Nanobody mutations against a DUF2087 domain-containing protein

The starting design was a nanobody (VHH) modelled against a DUF2087 domain-containing protein from Bacillota, with CDR2 over the target's strands and CDR3 along a neighbouring loop and helix. All structures and binding effects here were computed, not measured.

Target sequence: MEQKLNIKRFLDDSGRITQLPQKQKVRYALLEYLAEKFEIDCSYTERDVNDICNKWHTFEDYFLLRRELVDNGLLCRERDDSIYWKVPINTKERKVNDEY

Starting design: EVQLLESGGGEVQPGGSLRLSCAASGFTISSYMMSWYRQAPGKQREWVSVISPGGRTQYAESVKGRFTISRDNAKNTLYLQMSSLRAEDTAVYYCAKLRIASDPGGYTYWGQGTLVTVKP

Predicted structure:
């Protein structure tokens, strides 16, 4: 039995994110949804991340989405931003909330 | 030709230690994300640990503090040092070279696995 926040009002018919709400719980749930589009056994260039973000949102701000994925600990990256990778759900380490 | 060959598995008592090795050929190990996975009988394969080209490491919560991923770039070899082993760690352990998403012929490559058995 799973209890999840309802994010459908922020998705279009194709499943693309139409806006990021300010309410942090729903905002984070949308970012988790976006992170599901990444594979755990794969690495990504910055362009790859941008392309996935572009595919799954409608408001032309992949930079915001990429930054939010990293800041919320859903993606990790090298110090020089050359490679990104997904943090698996069972090993995900969320930043302490009082840092945001 | 990309090859990954795991070794170092065996039988061990609870609380014991093992070091797994993964000898890589056909590519430079430090240029790729390298991971360990494991699969217990009748279960889905699960991620264990990863090391990035820059040396960043991450671990599944179930092994954090007990397992250490490392590599020796001169030997082109990935390691998994396992300690404080438990019965639930019993599995076939796989080394993996992760694909890069934008590489259109690229695949994640897997080794054949090495069996770790922790006796009850």
């Amino acid at each position: 039995m799973e209890q999840k926040l309802n994010i459908k009002r922020f998705l279009d018919d194709s499943g693309r994110i139409t806006q990021l709400p300010q309410k942090q719980k729903v905002r984070y749930a949308l970012l988790e949804y976006l992170a599901e589009k990444f594979e755990i056994d794969c690495s990504y260039t910055e362009r790859d991340v941008n392309d996935i973000c572009n595919k799954w949102h409608t408001f032309e701000d992949y930079f915001l989405l990429r930054r939010e994925l990293v800041d919320n600990g859903l993606l990790c990256r090298e110090r020089d931003d050359s490679i990104y990778w997904k943090v698996p759900i069972n090993t995900k380490e969320r930043k302490v909330n009082d840092e945001y | 030709e990309v090859q990954l060959l795991e070794s170092g598995g065996g039988e061990v008592q609870p609380g014991g230690s093992l070091r797994l090795s993964c000898a890589a050929s056909g590519f430079t190990i430090s240029s790729y994300m390298m991971s360990w996975y494991r699969q217990a009988p009748g279960k889905q394969r699960e991620w264990v640990s990863v090391i990035s080209p820059g040396g960043r490491t991450q671990y599944a919560e179930s092994v954090k503090g007990r397992f250490t991923i490392s590599r020796d770039n001169a030997k082109n070899t990935l390691y998994l040092q396992m300690s404080s082993l438990r019965a639930e760690d019993t599995a076939v352990y796989y080394c993996a070279k992760l694909r890069i998403a934008s590489d259109p012929g690229g695949y994640t490559y897997w080794g054949q696995g090495t069996l770790v058995t922790v006796k009850p």

Numbering is sequential along each chain, not by an antibody scheme, and residues belong to the binder unless marked as the target's. Met33, Ser52, Arg56 and Gln58 surrounded target Trp85, Pro53 rested on target Ile83, and Ser52 and Gly54 hydrogen-bonded to target Glu78. In CDR3, Arg99 and Ala101 paired backbone to backbone with target Ser43, while Arg99 formed a salt bridge with target Glu39.

1. P53V/A101P greatly worsened predicted affinity. The variant could not be placed reliably, so its contacts were unknown. Proline lacks an amide hydrogen and may have broken the backbone pairing of position 101 with target Ser43, although Pro53 was replaced at the same time.

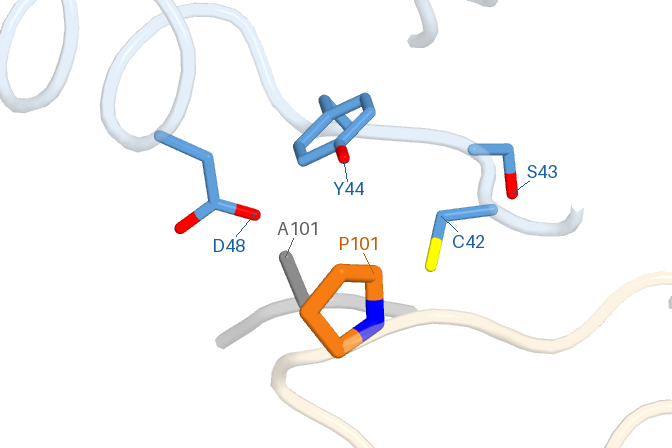
A101P beside target Ser43, Tyr44 and Asp48, with the old side chain gray, the new one orange and target residues blue. Only one of the repeated predictions is pictured each time, with dashes for its possible hydrogen bonds; the text follows the consensus of the predictions, so the two can differ.

2. According to the model, R56I/Q58H likely had little effect on binding. The pose shifted, and Ile56 lost arginine's hydrogen bond to the backbone of target Arg77 but still lay against target Trp85. His58 preserved glutamine's hydrogen bond to that tryptophan and reached target Pro88, perhaps compensating. Neither mutation was kept.

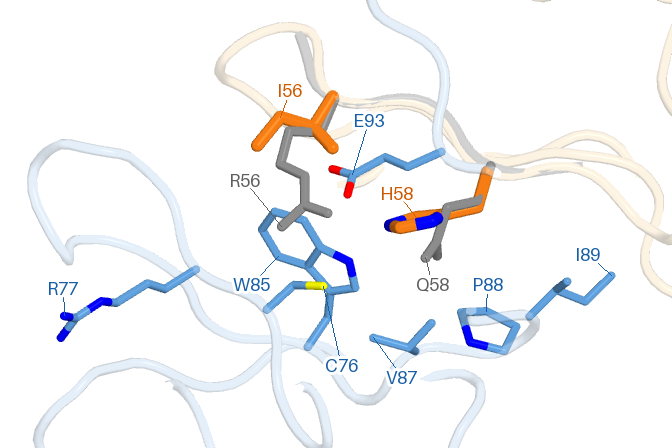
R56I/Q58H near target Arg77, Trp85 and Pro88, with the old binder laid onto the new pose.

3. In the G54H variant, predicted recognition of the target was about equal to that of the running best. His54 retained the backbone hydrogen bond to target Glu78, leaned against that residue and hydrogen-bonded to target Asp80. The extra contacts brought no evident gain, and glycine stayed.

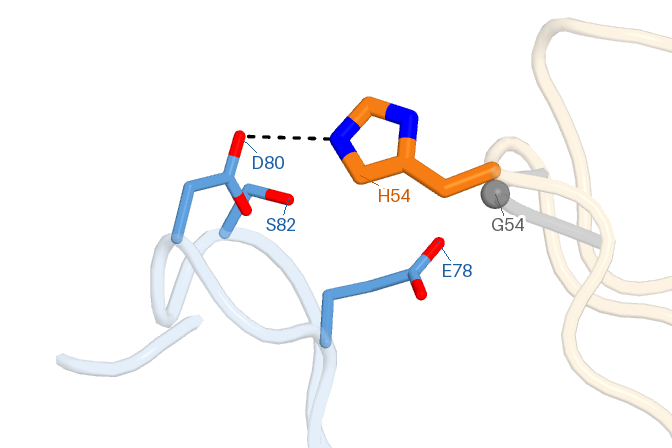
G54H beside target Glu78 and Asp80.

4. P53V alone weakened predicted affinity. Val53 gained a backbone hydrogen bond to target Glu78, but both it and Met33 lost touch with target Ile83, suggesting that this hydrophobic contact mattered more. The milder loss than in design 1 implied that A101P had added harm there.

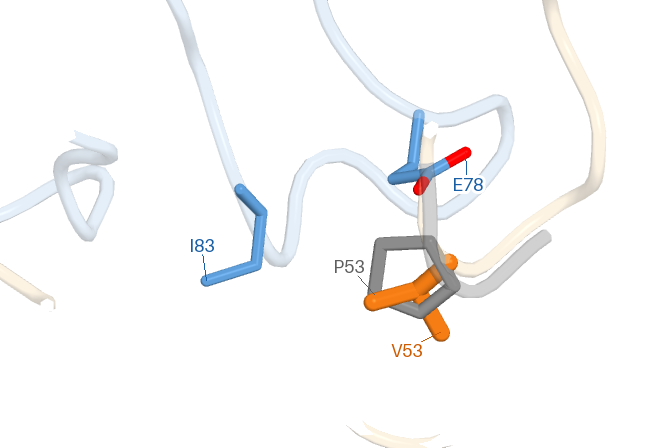
P53V beside target Glu78 and Ile83.

5. In modelled binding, the A101Y variant was improved. Alanine had touched target Tyr44 and Asp48; tyrosine also reached target Cys42 and Ile52 while keeping the backbone bond to target Ser43. The ring probably covered a largely nonpolar patch too wide for a methyl group. This design became the running best.

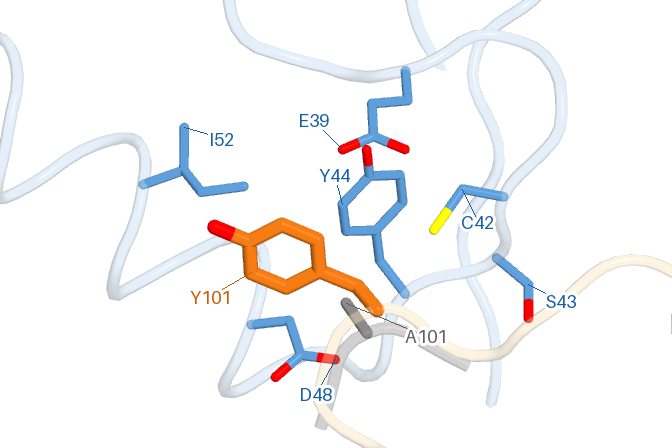
A101Y among target Cys42, Tyr44, Asp48 and Ile52.

6. S52T/P53K produced much weaker predicted binding. Thr52 kept serine's contacts, but Lys53 left target Ile83 and only grazed target Asp81. Met33, Gly54 and Arg56 also lost contacts. CDR2 may have been unsettled, though neither mutation could be blamed alone.

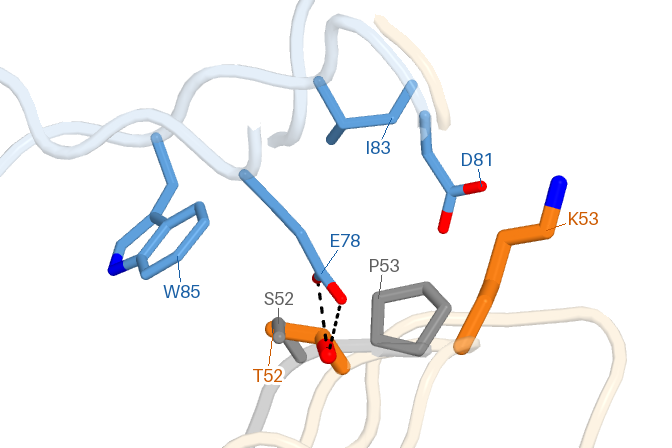
S52T/P53K near target Glu78, Asp81, Ile83 and Trp85.

7. With S52W/Q58Y, computed affinity worsened. Trp52 spread over the target from Cys76 to Glu78 and Ile83 to Trp85, and the pose shifted. Ser52's hydrogen bond to target Glu78 and Gln58's to target Trp85 both disappeared. Broader packing apparently could not replace them.

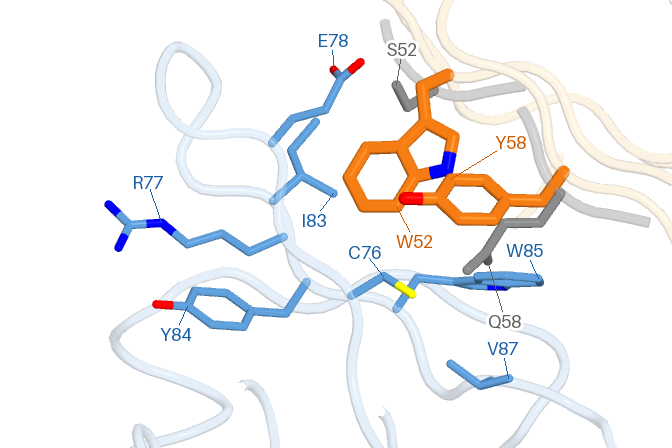
S52W/Q58Y near target Cys76, Glu78, Ile83 and Trp85.

8. The model indicated that R99L/S102I likely diminished binding severely. No dependable pose emerged. Leucine could not reproduce Arg99's salt bridge with target Glu39, nor isoleucine Ser102's side-chain hydrogen bond to target Asp48, so this acidic surface plausibly needed at least one polar partner.

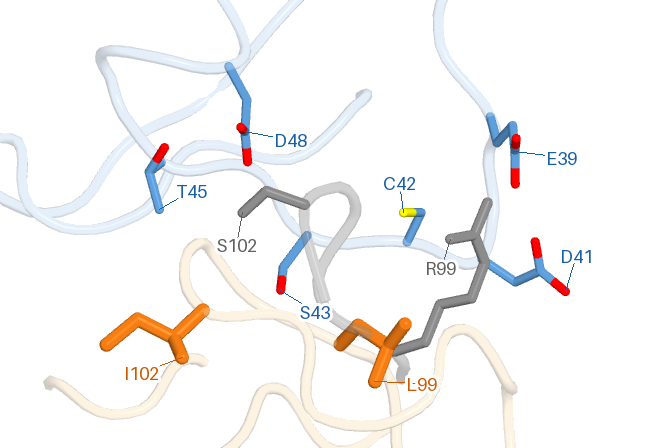
R99L/S102I laid onto the earlier design's pose, near target Glu39, Ser43 and Asp48.

9. In the G54D/T108R variant, predicted recognition was poorer than in the running best. Asp54 kept the backbone bond to target Glu78 but brought a negative charge beside it. Arg108 traded threonine's hydrogen bond to the backbone of target Asp41 for a salt bridge with its side chain. Repulsion at position 54 may have outweighed that pairing, but the mutations were not separated.

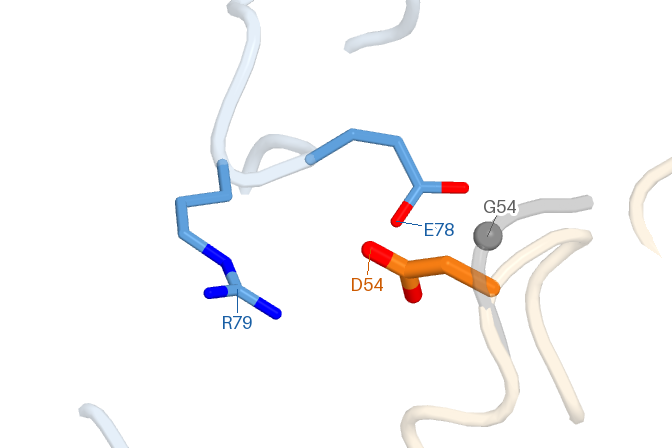
G54D beside target Glu78 and Arg79.

10. R56H/Y101H weakened predicted affinity. His56 lost the hydrogen bond to target Arg77, and the smaller, more polar ring of His101 no longer reached target Ile52. Design 2 had tolerated losing that bond, which pointed tentatively to position 101.

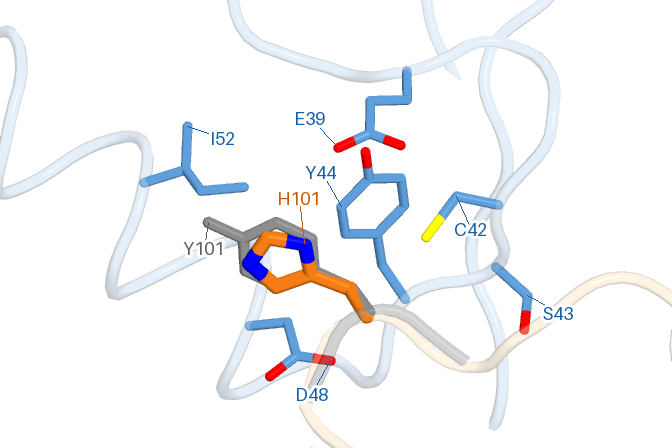
Y101H among target Cys42, Tyr44, Asp48 and Ile52.

11. In computed binding, the L98G/Y101F variant was greatly improved. Phe101 kept all of tyrosine's contacts without the hydroxyl. Leu98 had pressed against target Asp41, which Gly98 hardly reached; that aspartate now hydrogen-bonded to Ser35 and paired backbone to backbone with Arg99. Removing leucine may have made room for these bonds, but neither mutation was tested alone. Both were carried forward in the new running best.

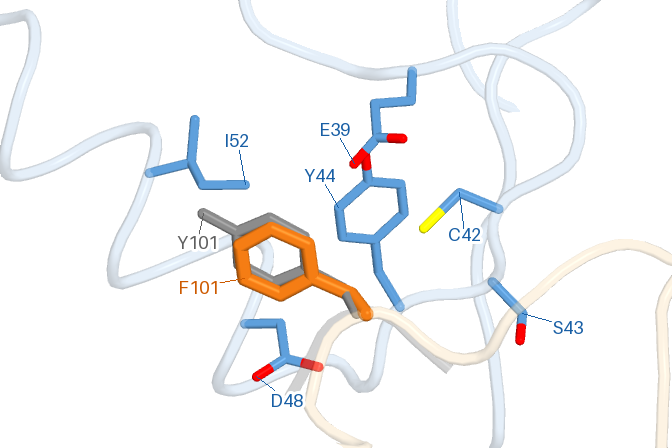
Y101F among target Cys42, Tyr44, Asp48 and Ile52.

12. What Q58Y produced was much weaker predicted binding. Tyr58 lay against target Trp85 but lacked glutamine's hydrogen bond to it. That bond appeared important: histidine had preserved it in design 2 without penalty, whereas tyrosine had also lost it in design 7.

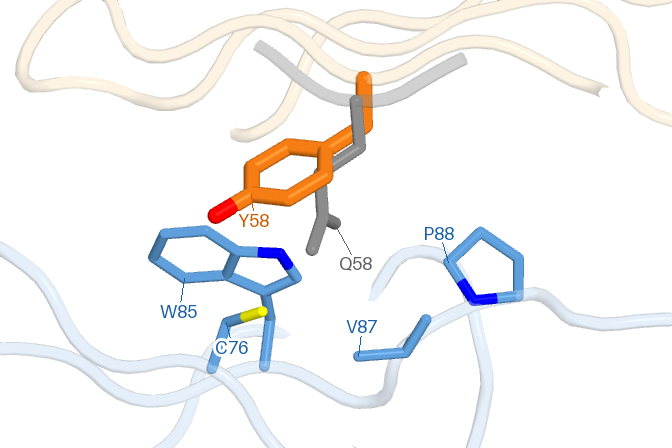
Q58Y near target Cys76, Trp85 and Pro88.

13. With G54R, predicted affinity was roughly maintained. Arg54 kept the backbone bond to target Glu78 and added a salt bridge with target Asp80. As with histidine, reaching that aspartate brought no clear benefit, possibly because water competed for the charges. The mutation was not kept.

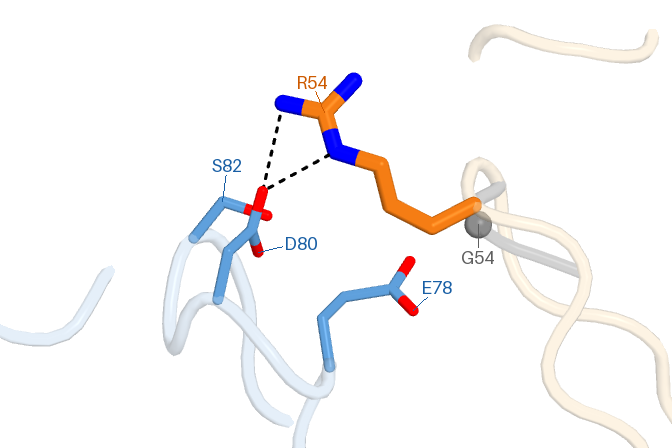
G54R beside target Glu78 and Asp80.

14. By the model's account, T108H likely left binding about the same. Thr108 only brushed target Asp41 in the running best, whereas His108 rested on it and hydrogen-bonded to the backbone of target Ile40 and Asp41. The contacts did not explain the lack of gain, and threonine stayed.

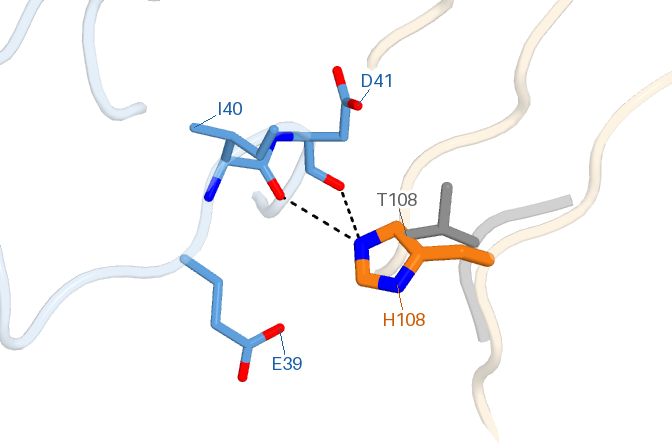
T108H beside target Ile40 and Asp41.

15. In the S52D variant, modelled recognition was far poorer than in the running best. A hydroxyl that had hydrogen-bonded to target Glu78 became a carboxylate, which probably repelled it. The pose shifted, separating Pro53 from target Ile83 and costing Arg56 its packing and Gln58 its hydrogen bond with target Trp85.

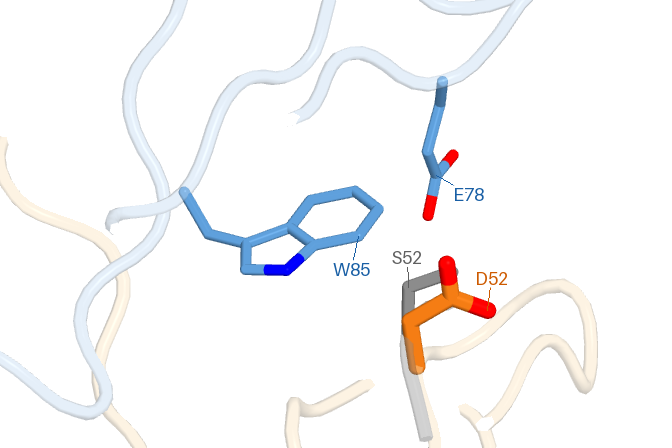
S52D beside target Glu78 and Trp85.

16. M33I/F101P sharply weakened predicted affinity. Ile33 touched target Trp85 as methionine had, but Pro101 lost the backbone bond to target Ser43 and contact with target Asp48 and Ile52. Proline was the likelier cause, consistent with design 1, although it was never tested alone.

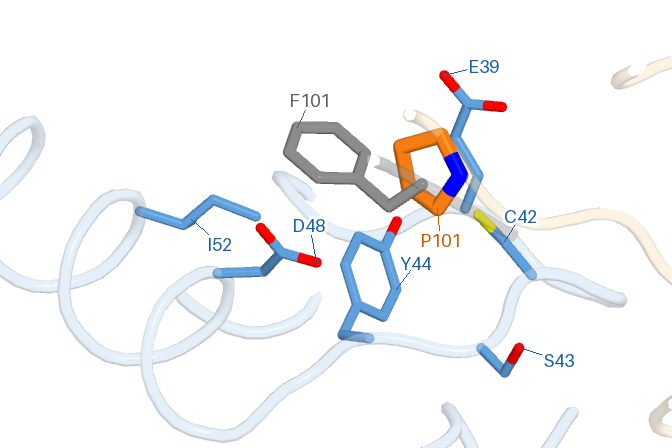
F101P among target Ser43, Tyr44, Asp48 and Ile52.

17. In predicted binding, the S35D/R56K variant was impaired. Lys56 preserved arginine's contacts with target Arg77 and Trp85. Asp35 replaced serine's hydrogen bond to target Asp41 with a close approach of two negative charges, the more plausible source of the loss.

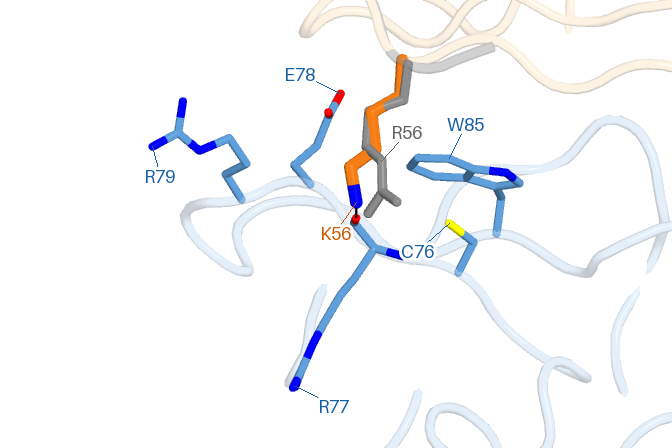
R56K near target Arg77 and Trp85.

The overall best was design 11, which differed from the start by L98G/A101F and was predicted to bind far better, with a confidently modelled interface.

Final design: EVQLLESGGGEVQPGGSLRLSCAASGFTISSYMMSWYRQAPGKQREWVSVISPGGRTQYAESVKGRFTISRDNAKNTLYLQMSSLRAEDTAVYYCAKGRIFSDPGGYTYWGQGTLVTVKP

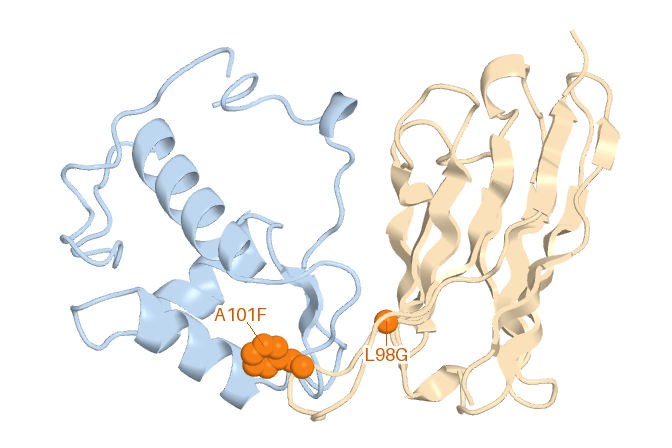
The whole final complex, with the target pale blue, the binder pale orange and the L98G/A101F changes as orange spheres.

The predictions favored a binder that held two patches. At the first, CDR3 paired its backbone with target Asp41 and Ser43, Arg99 offered a positive charge to target Glu39, and phenylalanine or tyrosine at 101 covered target Cys42, Tyr44, Asp48 and Ile52. The best combination joined Phe101 with Gly98, while Ser35 and Tyr37 hydrogen-bonded to target Asp41. At the second patch, Met33 and Arg56 flanked target Trp85, and the model preferred a small hydroxyl at 52 for target Glu78, proline at 53 for target Ile83, and a side chain at 58 that hydrogen-bonded to the tryptophan.

The predictions disfavored acidic residues facing the target's carboxylates, most clearly at 52 and probably at 35 and 54. Designs with proline at 101, tyrosine at 58, a replaced Pro53 or hydrophobic residues at both 99 and 102 also fared poorly, and extra contacts from 54 or 108 brought no predicted gain.